The starting design was an antibody Fv directed at the ribosomal silencing factor RsfS from a Clostridiales bacterium. Residues are numbered sequentially along each chain, and those not marked heavy or light belong to the target.

Target sequence: MTTKQIAKTALNAVLDRKAADIALLRVTKLTTLADYYIICTGSSNTQLRAISDAVDEALSKKYGLEPKSVEGYRSASWILQDYGSVIVHIFKDDARQFYDLERLWADAQKLDVEAFLASTDAEEEDADA

Starting design: VH: QVQLVQSGAEVKKPGASVKVSCKASGYTFTGYLINWVRQATGQGLEWMGGMNPNNGKTGYAQKFQGRVTMTTNTAISTAYMELSSLRSEDTAVYYCVRQPIPLYSSDGGGYLDPWGQGTLVTVSS VL: QSVLTQPPSASGTPGQRVTISCSGSSSNIGYTDVSWYQQLPGTAPKLLIYSDNKRASGVPDRFSGSKSGTSASLAIGGLQSEDEADYYCAAGDSSNFLLKVFGGGTRLTVL

A model of the two together, with the target as the first chain:
């Protein structure tokens, strides 16, 4: 599986659990530690855990992929779910407003989620150059 | 080198206010949180609050709600803590301290490093 | 009154191993990473241990941290006279994602 396939699968899972304010950032040129950040909001601790569980289940079922780590699952104010090249950030609104990762990564390319999910991808061939 | 340098000692009367400054150098100021922690003479450490210099958002300990204000001037990489309605039990050393924001992994960002040298605030009548 | 409970003092002789306990609850130590700080007399605290058991840069490997359930422990092996200091544990808290809670501190004396 590719990094883009991982990101698409995670995005579909957060959408299926009705996460709010979904942002997709490409950070490849800003850091060597990841390629994509997925940032979303849940309304309650219970929904944050449900979103996290859905991402975990979707990637496990489709690719046999387990997260390297999951931080903050128990308290569920900010869950950081690390798949190496893709990192999923699931926030309660107060924590999201406070940390403001999008402002911190203002130089990252913000991708359109719908277009990303629909893409079939000649751009992957160009990335190999 | 990463460094936090605080303003000098203050002597205040009860009911006054104090504003302590904390100048950062050696790192990207807006990429880390700033916390304020105080220590009364011979006592332990007490968290007062924290702030995100990137957007000015703050969170205060309940004990200090309504008396503390934390601000920054990002142009000069400086954080400020103002404590009003001072009482004798506010006599303490006040520390600013940096906190990482977790950016990409489970290494966590809950630790406090480095600490400023501290600012003694004495409240006496 | 500290949120995390530490013994108020500890002592040892040079070369001994000493441990300092830190007792909390499921809402703090059981929820978040533990960090440990050394405060030499007249100085600011200095980070020793973060993420439960990772040493900060420049900290000798005779310092180690561990966590089990709602308790954490700092161990100092090969005790030296310069280890005489106050030691504090810290954690977050589930009630407020910004909150830091500290132990009351342990004064270590090297005899």
């Amino acid at each position: 599986m590719t990094t883009k396939q991982i990101a698409k699968t995670a995005l579909n899972a957060v959408l299926d659990r009705k996460a709010a304010d979904i942002a997709l950032l490409r950070v490849t040129k800003l850091t060597t530690l990841a390629d994509y950040y997925i940032i979303c909001t849940g309304s309650s601790n219970t929904q944050l855990r449900a979103i996290s569980d859905a991402v975990d289940e979707a990637l496990s079922k489709k690719y046999g992929l387990e997260p390297k780590s999951v931080e903050g699952y128990r308290s569920a104010s900010w869950i950081l779910q690390d798949y190496g090249s893709v990192i999923v950030h699931i926030f309660k609104d107060d924590a999201r407003q406070f940390y403001d990762l999008e402002r911190l990564w203002a130089d990252a390319q913000k991708l359109d989620v719908e277009a990303f999910l629909a893409s079939t991808d000649a751009e992957e061939e160009d990335a190999d150059a | 080198q990463v460094q936090l340098v605080q303003s000098g000692a203050e002597v205040k009367k009860p009911g006054a206010s104090v504003k302590v400054s904390c100048k950062a150098s050696g790192y990207t100021f807006t990429g880390y949180l700033i916390n304020w922690v105080r220590q009364a003479t011979g006592q332990g450490l007490e968290w007062m609050g924290g702030m995100n210099p990137n957007n000015g958002k703050t969170g205060y300990a309940q004990k200090f709600q309504g008396r503390v204000t934390m601000t920054t001037n990002t142009a000069i990489s400086t954080a400020y803590m103002e404590l009003s309605s001072l009482r004798s039990e506010d006599t303490a050393v006040y520390y600013c301290v940096r906190q990482p924001i977790p950016l990409y992994s489970s290494d966590g960002g809950g630790y406090l490093d480095p600490w400023g040298q501290g600012t003694l605030v004495t409240v006496s009548s | 009154q500290s949120v995390l409970t530490q013994p108020p003092s500890a002592s040892g002789t040079p070369g001994q191993r000493v441990t300092i306990s830190c007792s909390g609850s499921s809402s703090n130590i059981g929820y978040t990473d533990v960090s440990w700080y050394q405060q030499l007399p007249g100085t600011a605290p200095k980070l020793l241990i973060y993420s439960d058991n990772k040493r900060a840069s420049g900290v000798p490997d005779r310092f180690s941290g561990s966590k089990s359930g709602t308790s954490a422990s700092l161990a100092i092996g090969g005790l030296q006279s310069e280890d005489e200091a106050d030691y504090y544990c810290a954690a977050g808290d589930s009630s407020n994602f910004l909150l830091k809670v500290f132990g009351g501190g342990t004064r270590l004396t090297v005899l």

The heavy CDR-H2 loop lay along the target helix bearing Gln97, Phe98 and Tyr99, with light CDR-L3 alongside. Heavy CDR-H3 reached Trp78, Tyr37 and Trp105, while light CDR-L1 met the loop containing Arg74 and Ser75. All structures and effects described here came from computational evaluation of the interface, and none was measured experimentally.

## Heavy Leu33 to phenylalanine

With phenylalanine in place of heavy Leu33, predicted affinity fell sharply. The leucine had rested against Phe98, whereas the mutant could not be placed reliably on the target. The rigid ring may have been too bulky for this space.

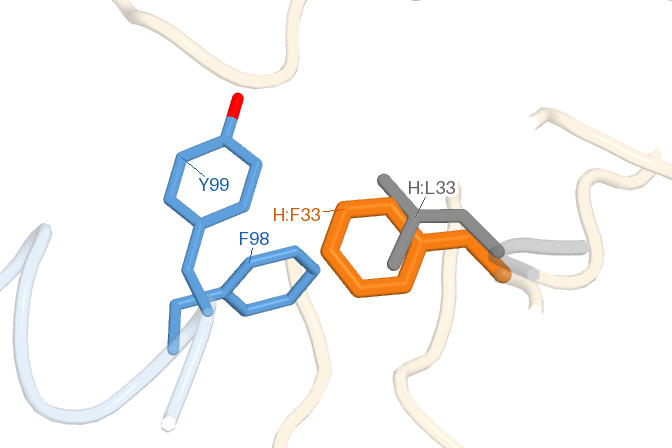
Phenylalanine in place of heavy Leu33 near target Phe98 and Tyr99, with the old side chain gray, the new one orange and target residues blue. The close-ups each come from a single predicted structure, whose polar contacts are dashed; the text goes by what most predictions agree on, which may be fewer bonds.

## Heavy Lys57 to tyrosine

Tyrosine in place of heavy Lys57 was predicted to be deleterious. It kept the lysine's contact with Phe98 and added Gln97, while heavy Asn55 gained a hydrogen bond to Asp100. These added contacts left the decline unexplained.

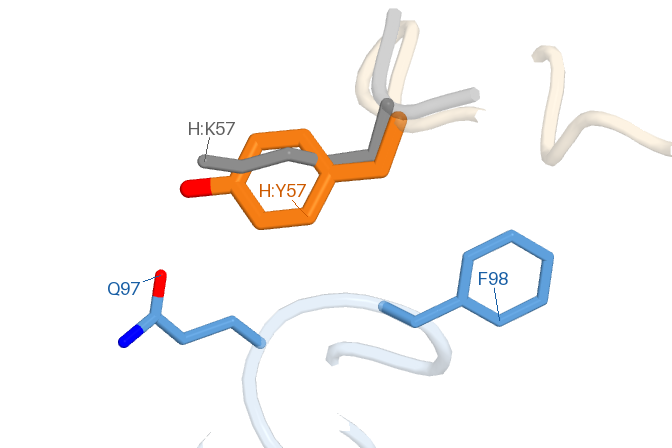
Tyrosine in place of heavy Lys57, beside target Gln97 and Phe98.

## Heavy Asn52 to aspartate

Aspartate in place of heavy Asn52 was predicted to be highly harmful. The asparagine had hydrogen-bonded to the backbone of Phe98 and Tyr99, and the mutant had no dependable binding arrangement. Aspartate has a similar shape but lacks the amide donor, so it probably presented a negative charge to carbonyls that needed a hydrogen.

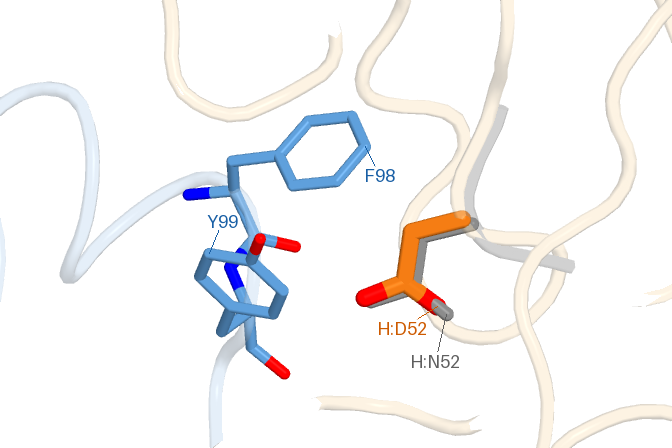
Aspartate in place of heavy Asn52, overlaid on the earlier design's pose, with target Phe98 and Tyr99.

## Heavy Gly31 to aspartate

Predicted affinity hardly moved with aspartate in place of heavy Gly31. Both residues only grazed Leu104, suggesting a peripheral position. Heavy Tyr104 gained contact with Tyr37, but the edit was not kept.

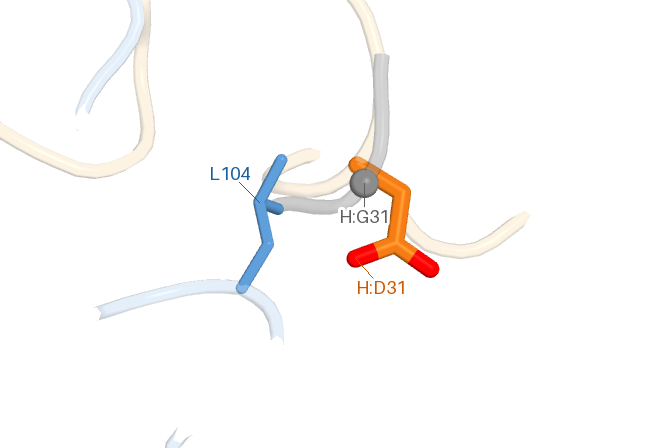
Aspartate in place of heavy Gly31, near target Leu104.

## Heavy Gly109 to phenylalanine

With phenylalanine in place of heavy Gly109, the modelled interface improved greatly. The glycine had made no lasting contact, whereas the ring lay against Glu71, Trp78 and Leu80 on the target's strands, presumably burying exposed nonpolar surface. Other parts of CDR-H3 also engaged: heavy Ser105 hydrogen-bonded to Asp82 through both side chain and backbone, and heavy Tyr104 bonded to Thr31. This mutant became the best design so far.

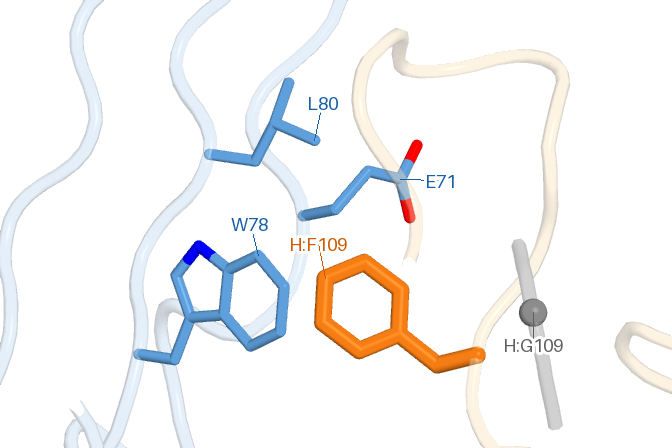
Phenylalanine in place of heavy Gly109, with target Glu71, Trp78 and Leu80.

## Heavy Gly31 to asparagine

Asparagine in place of heavy Gly31 was predicted to be neutral. It met Leu104 more fully than glycine had, but a polar amide probably gained little from a leucine surface. Glycine was retained.

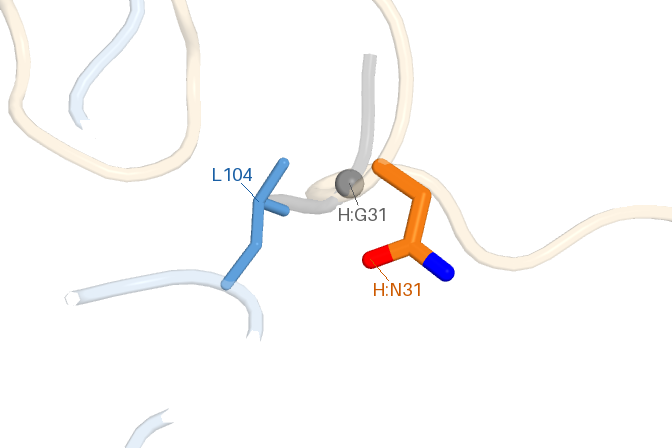
Asparagine in place of heavy Gly31, near target Leu104.

## Heavy Asn54 to serine

Serine in place of heavy Asn54 was predicted to be harmless, though without benefit, and was not adopted. Packing against Arg103 disappeared while the hydrogen bond to it persisted. That bond came from the binder's backbone, which may explain why the side chain mattered little.

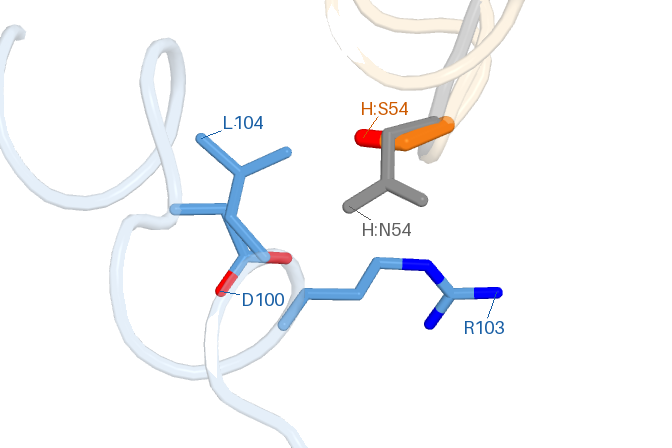
Serine in place of heavy Asn54, with target Asp100, Arg103 and Leu104.

## Light Gly30 to asparagine

Predicted affinity rose with asparagine in place of light Gly30. Glycine had bonded to Arg74 through its backbone, whereas asparagine offered a side-chain hydrogen bond, its amide being a plausible partner for this polar loop. Light Tyr31 also gained contact with Arg74, and light Ser94 with Ser75. The edit joined heavy Phe109 in the best design so far.

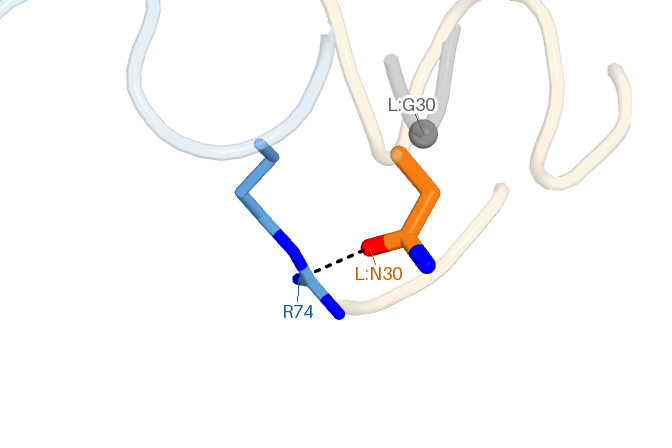
Asparagine in place of light Gly30, beside target Arg74.

## Heavy Gly31 to asparagine, revisited

On the updated design, asparagine in place of heavy Gly31 was again predicted to be neutral. This time it merely brushed Leu104, as glycine did, and it was left out.

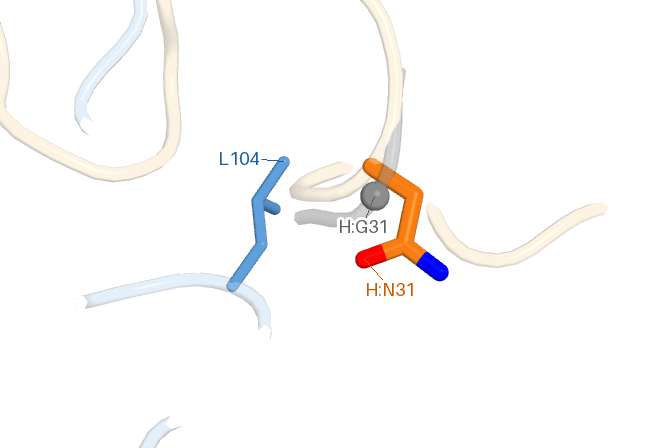
Asparagine in place of heavy Gly31, shown with target Leu104.

## Heavy Thr58 to alanine and Ser105 to arginine

Alanine in place of heavy Thr58, together with arginine in place of heavy Ser105, caused the modelled interface to deteriorate. Heavy position 58 remained marginal to Phe98. The arginine formed a salt bridge with Asp82, but gave up the serine's hydrogen bonds to Ser69 and Asp82 and approached the similarly charged Lys68. Heavy Leu103 lost contact with Tyr37 and Trp105, and heavy Tyr104 exchanged Ile87 for Trp105. CDR-H3 appeared to have shifted, although this mutant could not separate the two edits.

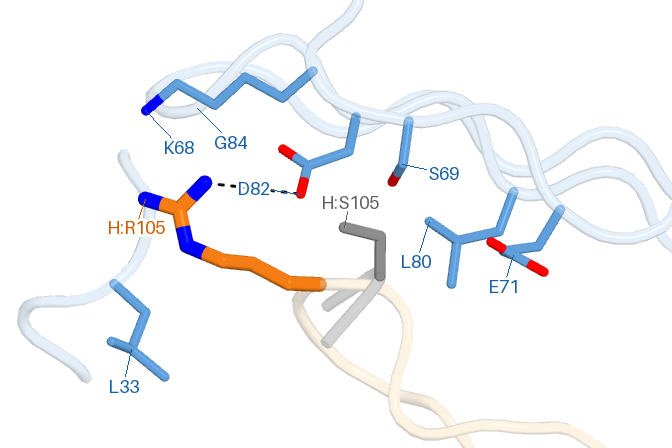
Arginine in place of heavy Ser105, among target residues including Lys68, Ser69 and Asp82.

## Heavy Leu33 to lysine and Ser105 to tyrosine

Lysine in place of heavy Leu33, combined with tyrosine in place of heavy Ser105, was predicted to be strongly deleterious. The lysine kept contact with Phe98 but not Tyr99, and brought charge to an aromatic patch. The tyrosine lost the bonds to Ser69 and Asp82 and scarcely reached Leu80. Heavy Phe109 left Trp78 and Leu80, and heavy Tyr104 left Ile87, against which light Tyr31 gained a backbone bond with Ser75. Either edit, or both, could have been responsible.

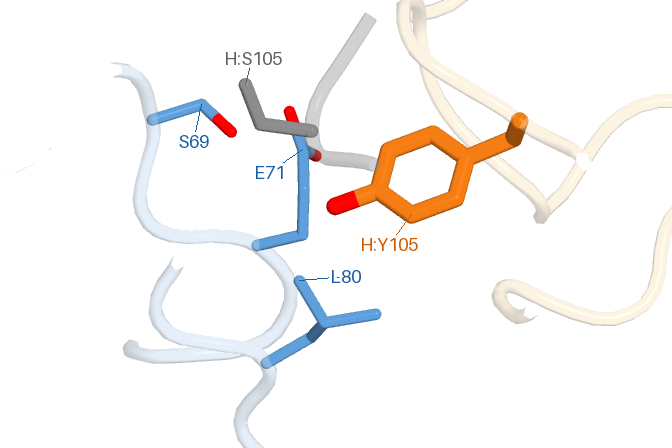
Tyrosine in place of heavy Ser105, with the old binder overlaid on the new pose, near target Ser69, Glu71 and Leu80.

## Light Tyr31 to phenylalanine

Phenylalanine in place of light Tyr31 left predicted affinity essentially unchanged. Both rings lay against Arg74 and Ser75, so the hydroxyl appeared dispensable. The tyrosine stayed.

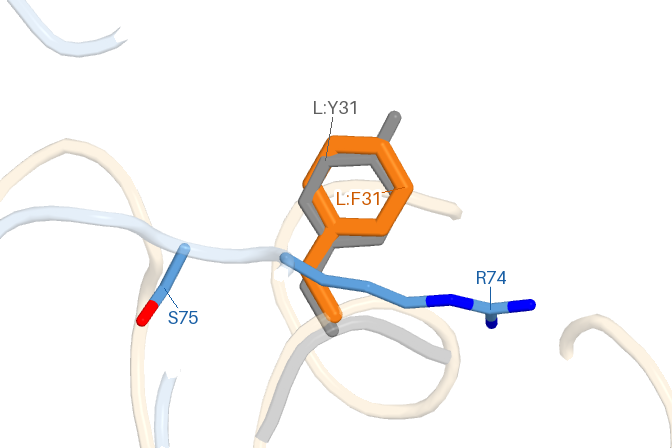
Phenylalanine in place of light Tyr31, beside target Arg74 and Ser75.

## Heavy Asn55 to tyrosine

The modelled interface deteriorated severely with tyrosine in place of heavy Asn55. The asparagine had hydrogen-bonded to Asp100 and to the backbone of Gln97 and Phe98. The tyrosine instead leaned on Arg103, with which heavy Asn54 lost its contacts. Heavy Lys57 gained a bond to the Gln97 backbone and a salt bridge with Asp100, but these apparently could not replace a compact amide fitted against the helix.

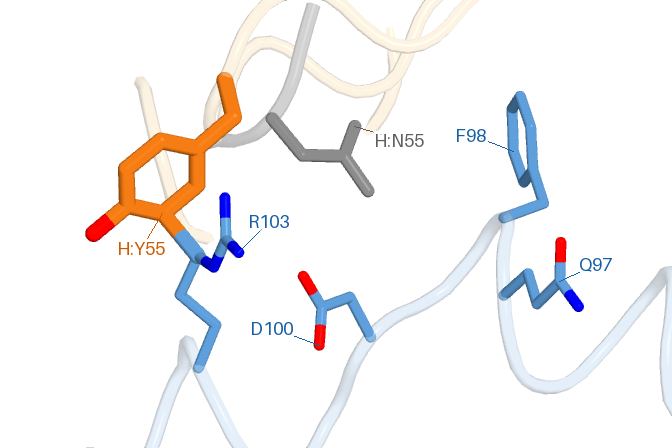
Tyrosine in place of heavy Asn55, with target Gln97, Phe98, Asp100 and Arg103.

## Heavy Asn54 to serine, revisited

Tested on the current design, serine in place of heavy Asn54 once more made no appreciable difference to predicted affinity. The backbone bond to Arg103 again survived the loss of packing, and asparagine was kept.

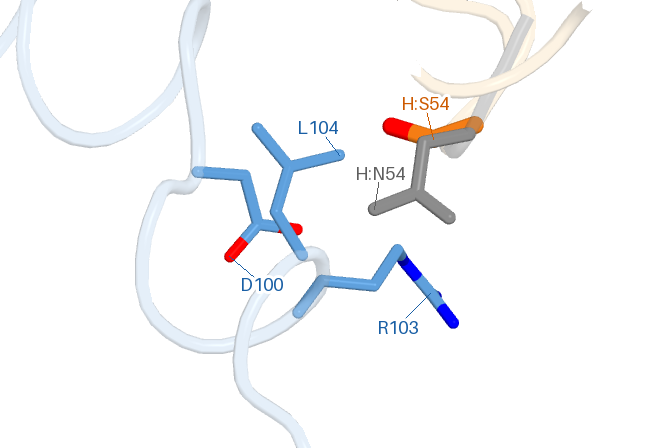
Serine in place of heavy Asn54, near target Asp100, Arg103 and Leu104.

## Light Leu98 to glycine

Glycine in place of light Leu98 was predicted to be harmful. The leucine's contact with target Phe98 vanished, and heavy Asn52 also stopped resting against that residue. Removing the side chain probably left the ring less well enclosed.

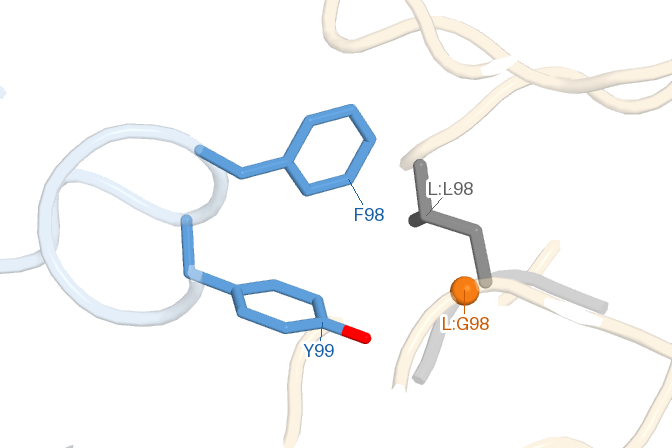
Glycine in place of light Leu98, beside target Phe98 and Tyr99.

## Heavy Pro100 to arginine and Tyr104 to serine

Arginine in place of heavy Pro100, together with serine in place of heavy Tyr104, was predicted to be beneficial. Neither residue at heavy position 100 contacted the target consistently. The tyrosine had lain against target Leu33 and Ile87, whereas the serine only skimmed these, Leu80 and Asp82. The contacts did not account for the gain. CDR-H3 may have settled more easily, but neither edit could be credited alone. Both were carried into the best design so far.

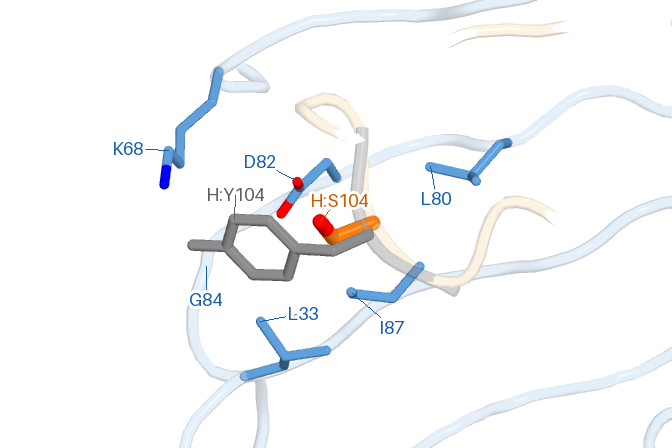
Serine in place of heavy Tyr104, among target residues including Leu33, Leu80, Asp82 and Ile87.

## Heavy Ser105 to arginine

With arginine in place of heavy Ser105 as the only edit, predicted affinity fell. The arginine touched Lys68 and Asp82 and kept the backbone bond to Asp82, but the side-chain bonds to Ser69 and Asp82 were lost. Every mutant with a larger residue here had lost these bonds, suggesting that the site suited a small hydroxyl. Serine was retained.

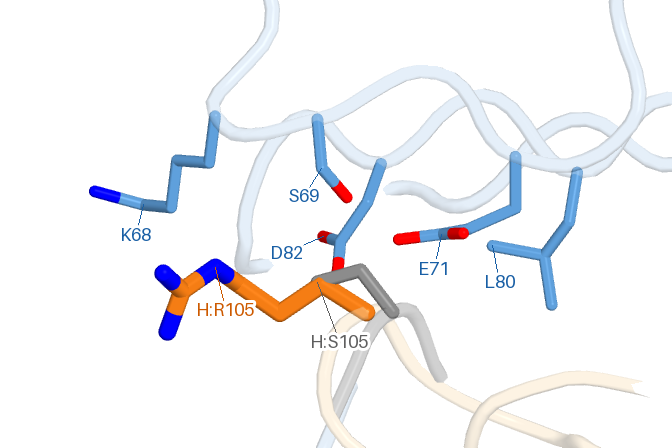
Arginine in place of heavy Ser105, with target Lys68, Ser69, Glu71, Leu80 and Asp82.

## The final design and the target's preferences

The best design overall carried phenylalanine in place of heavy Gly109, arginine in place of heavy Pro100, serine in place of heavy Tyr104 and asparagine in place of light Gly30. Its interface was modelled with confidence, and its predicted affinity was far above that of the starting design.

Final design: VH: QVQLVQSGAEVKKPGASVKVSCKASGYTFTGYLINWVRQATGQGLEWMGGMNPNNGKTGYAQKFQGRVTMTTNTAISTAYMELSSLRSEDTAVYYCVRQRIPLSSSDGFGYLDPWGQGTLVTVSS VL: QSVLTQPPSASGTPGQRVTISCSGSSSNINYTDVSWYQQLPGTAPKLLIYSDNKRASGVPDRFSGSKSGTSASLAIGGLQSEDEADYYCAAGDSSNFLLKVFGGGTRLTVL

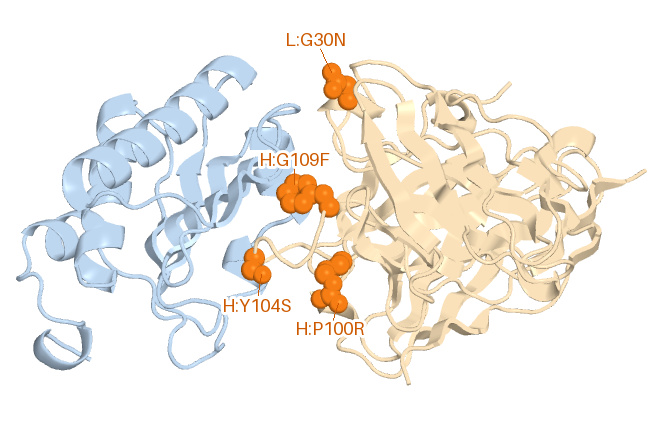
The final complex, with the target pale blue, the binder pale orange and side chains that differ from the start as orange spheres.

At the helix bearing Phe98 and Tyr99, the predictions favored a nonpolar enclosure formed by heavy Leu33, light Leu98 and the unvaried light Phe97, with the amides of heavy Asn52 and Asn55 bonding to the target backbone. On the strands, they favored an aromatic ring at heavy 109 over Trp78 and Leu80, and a small hydroxyl at heavy 105 between Ser69 and Asp82. At Arg74, they favored an amide at light 30, with either ring tested acceptable at light 31. Heavy 31 and 54 tolerated the small polar replacements tried, and heavy 104 did not need its ring, at least alongside heavy Arg100.

The predictions argued against aromatic residues at heavy 33, 55 and 57, a negative charge at heavy 52, large side chains at heavy 105, and removal of the side chain at light 98. Added contacts or a new salt bridge did not by themselves raise predicted affinity, particularly when closely fitted hydrogen bonds were given up in exchange.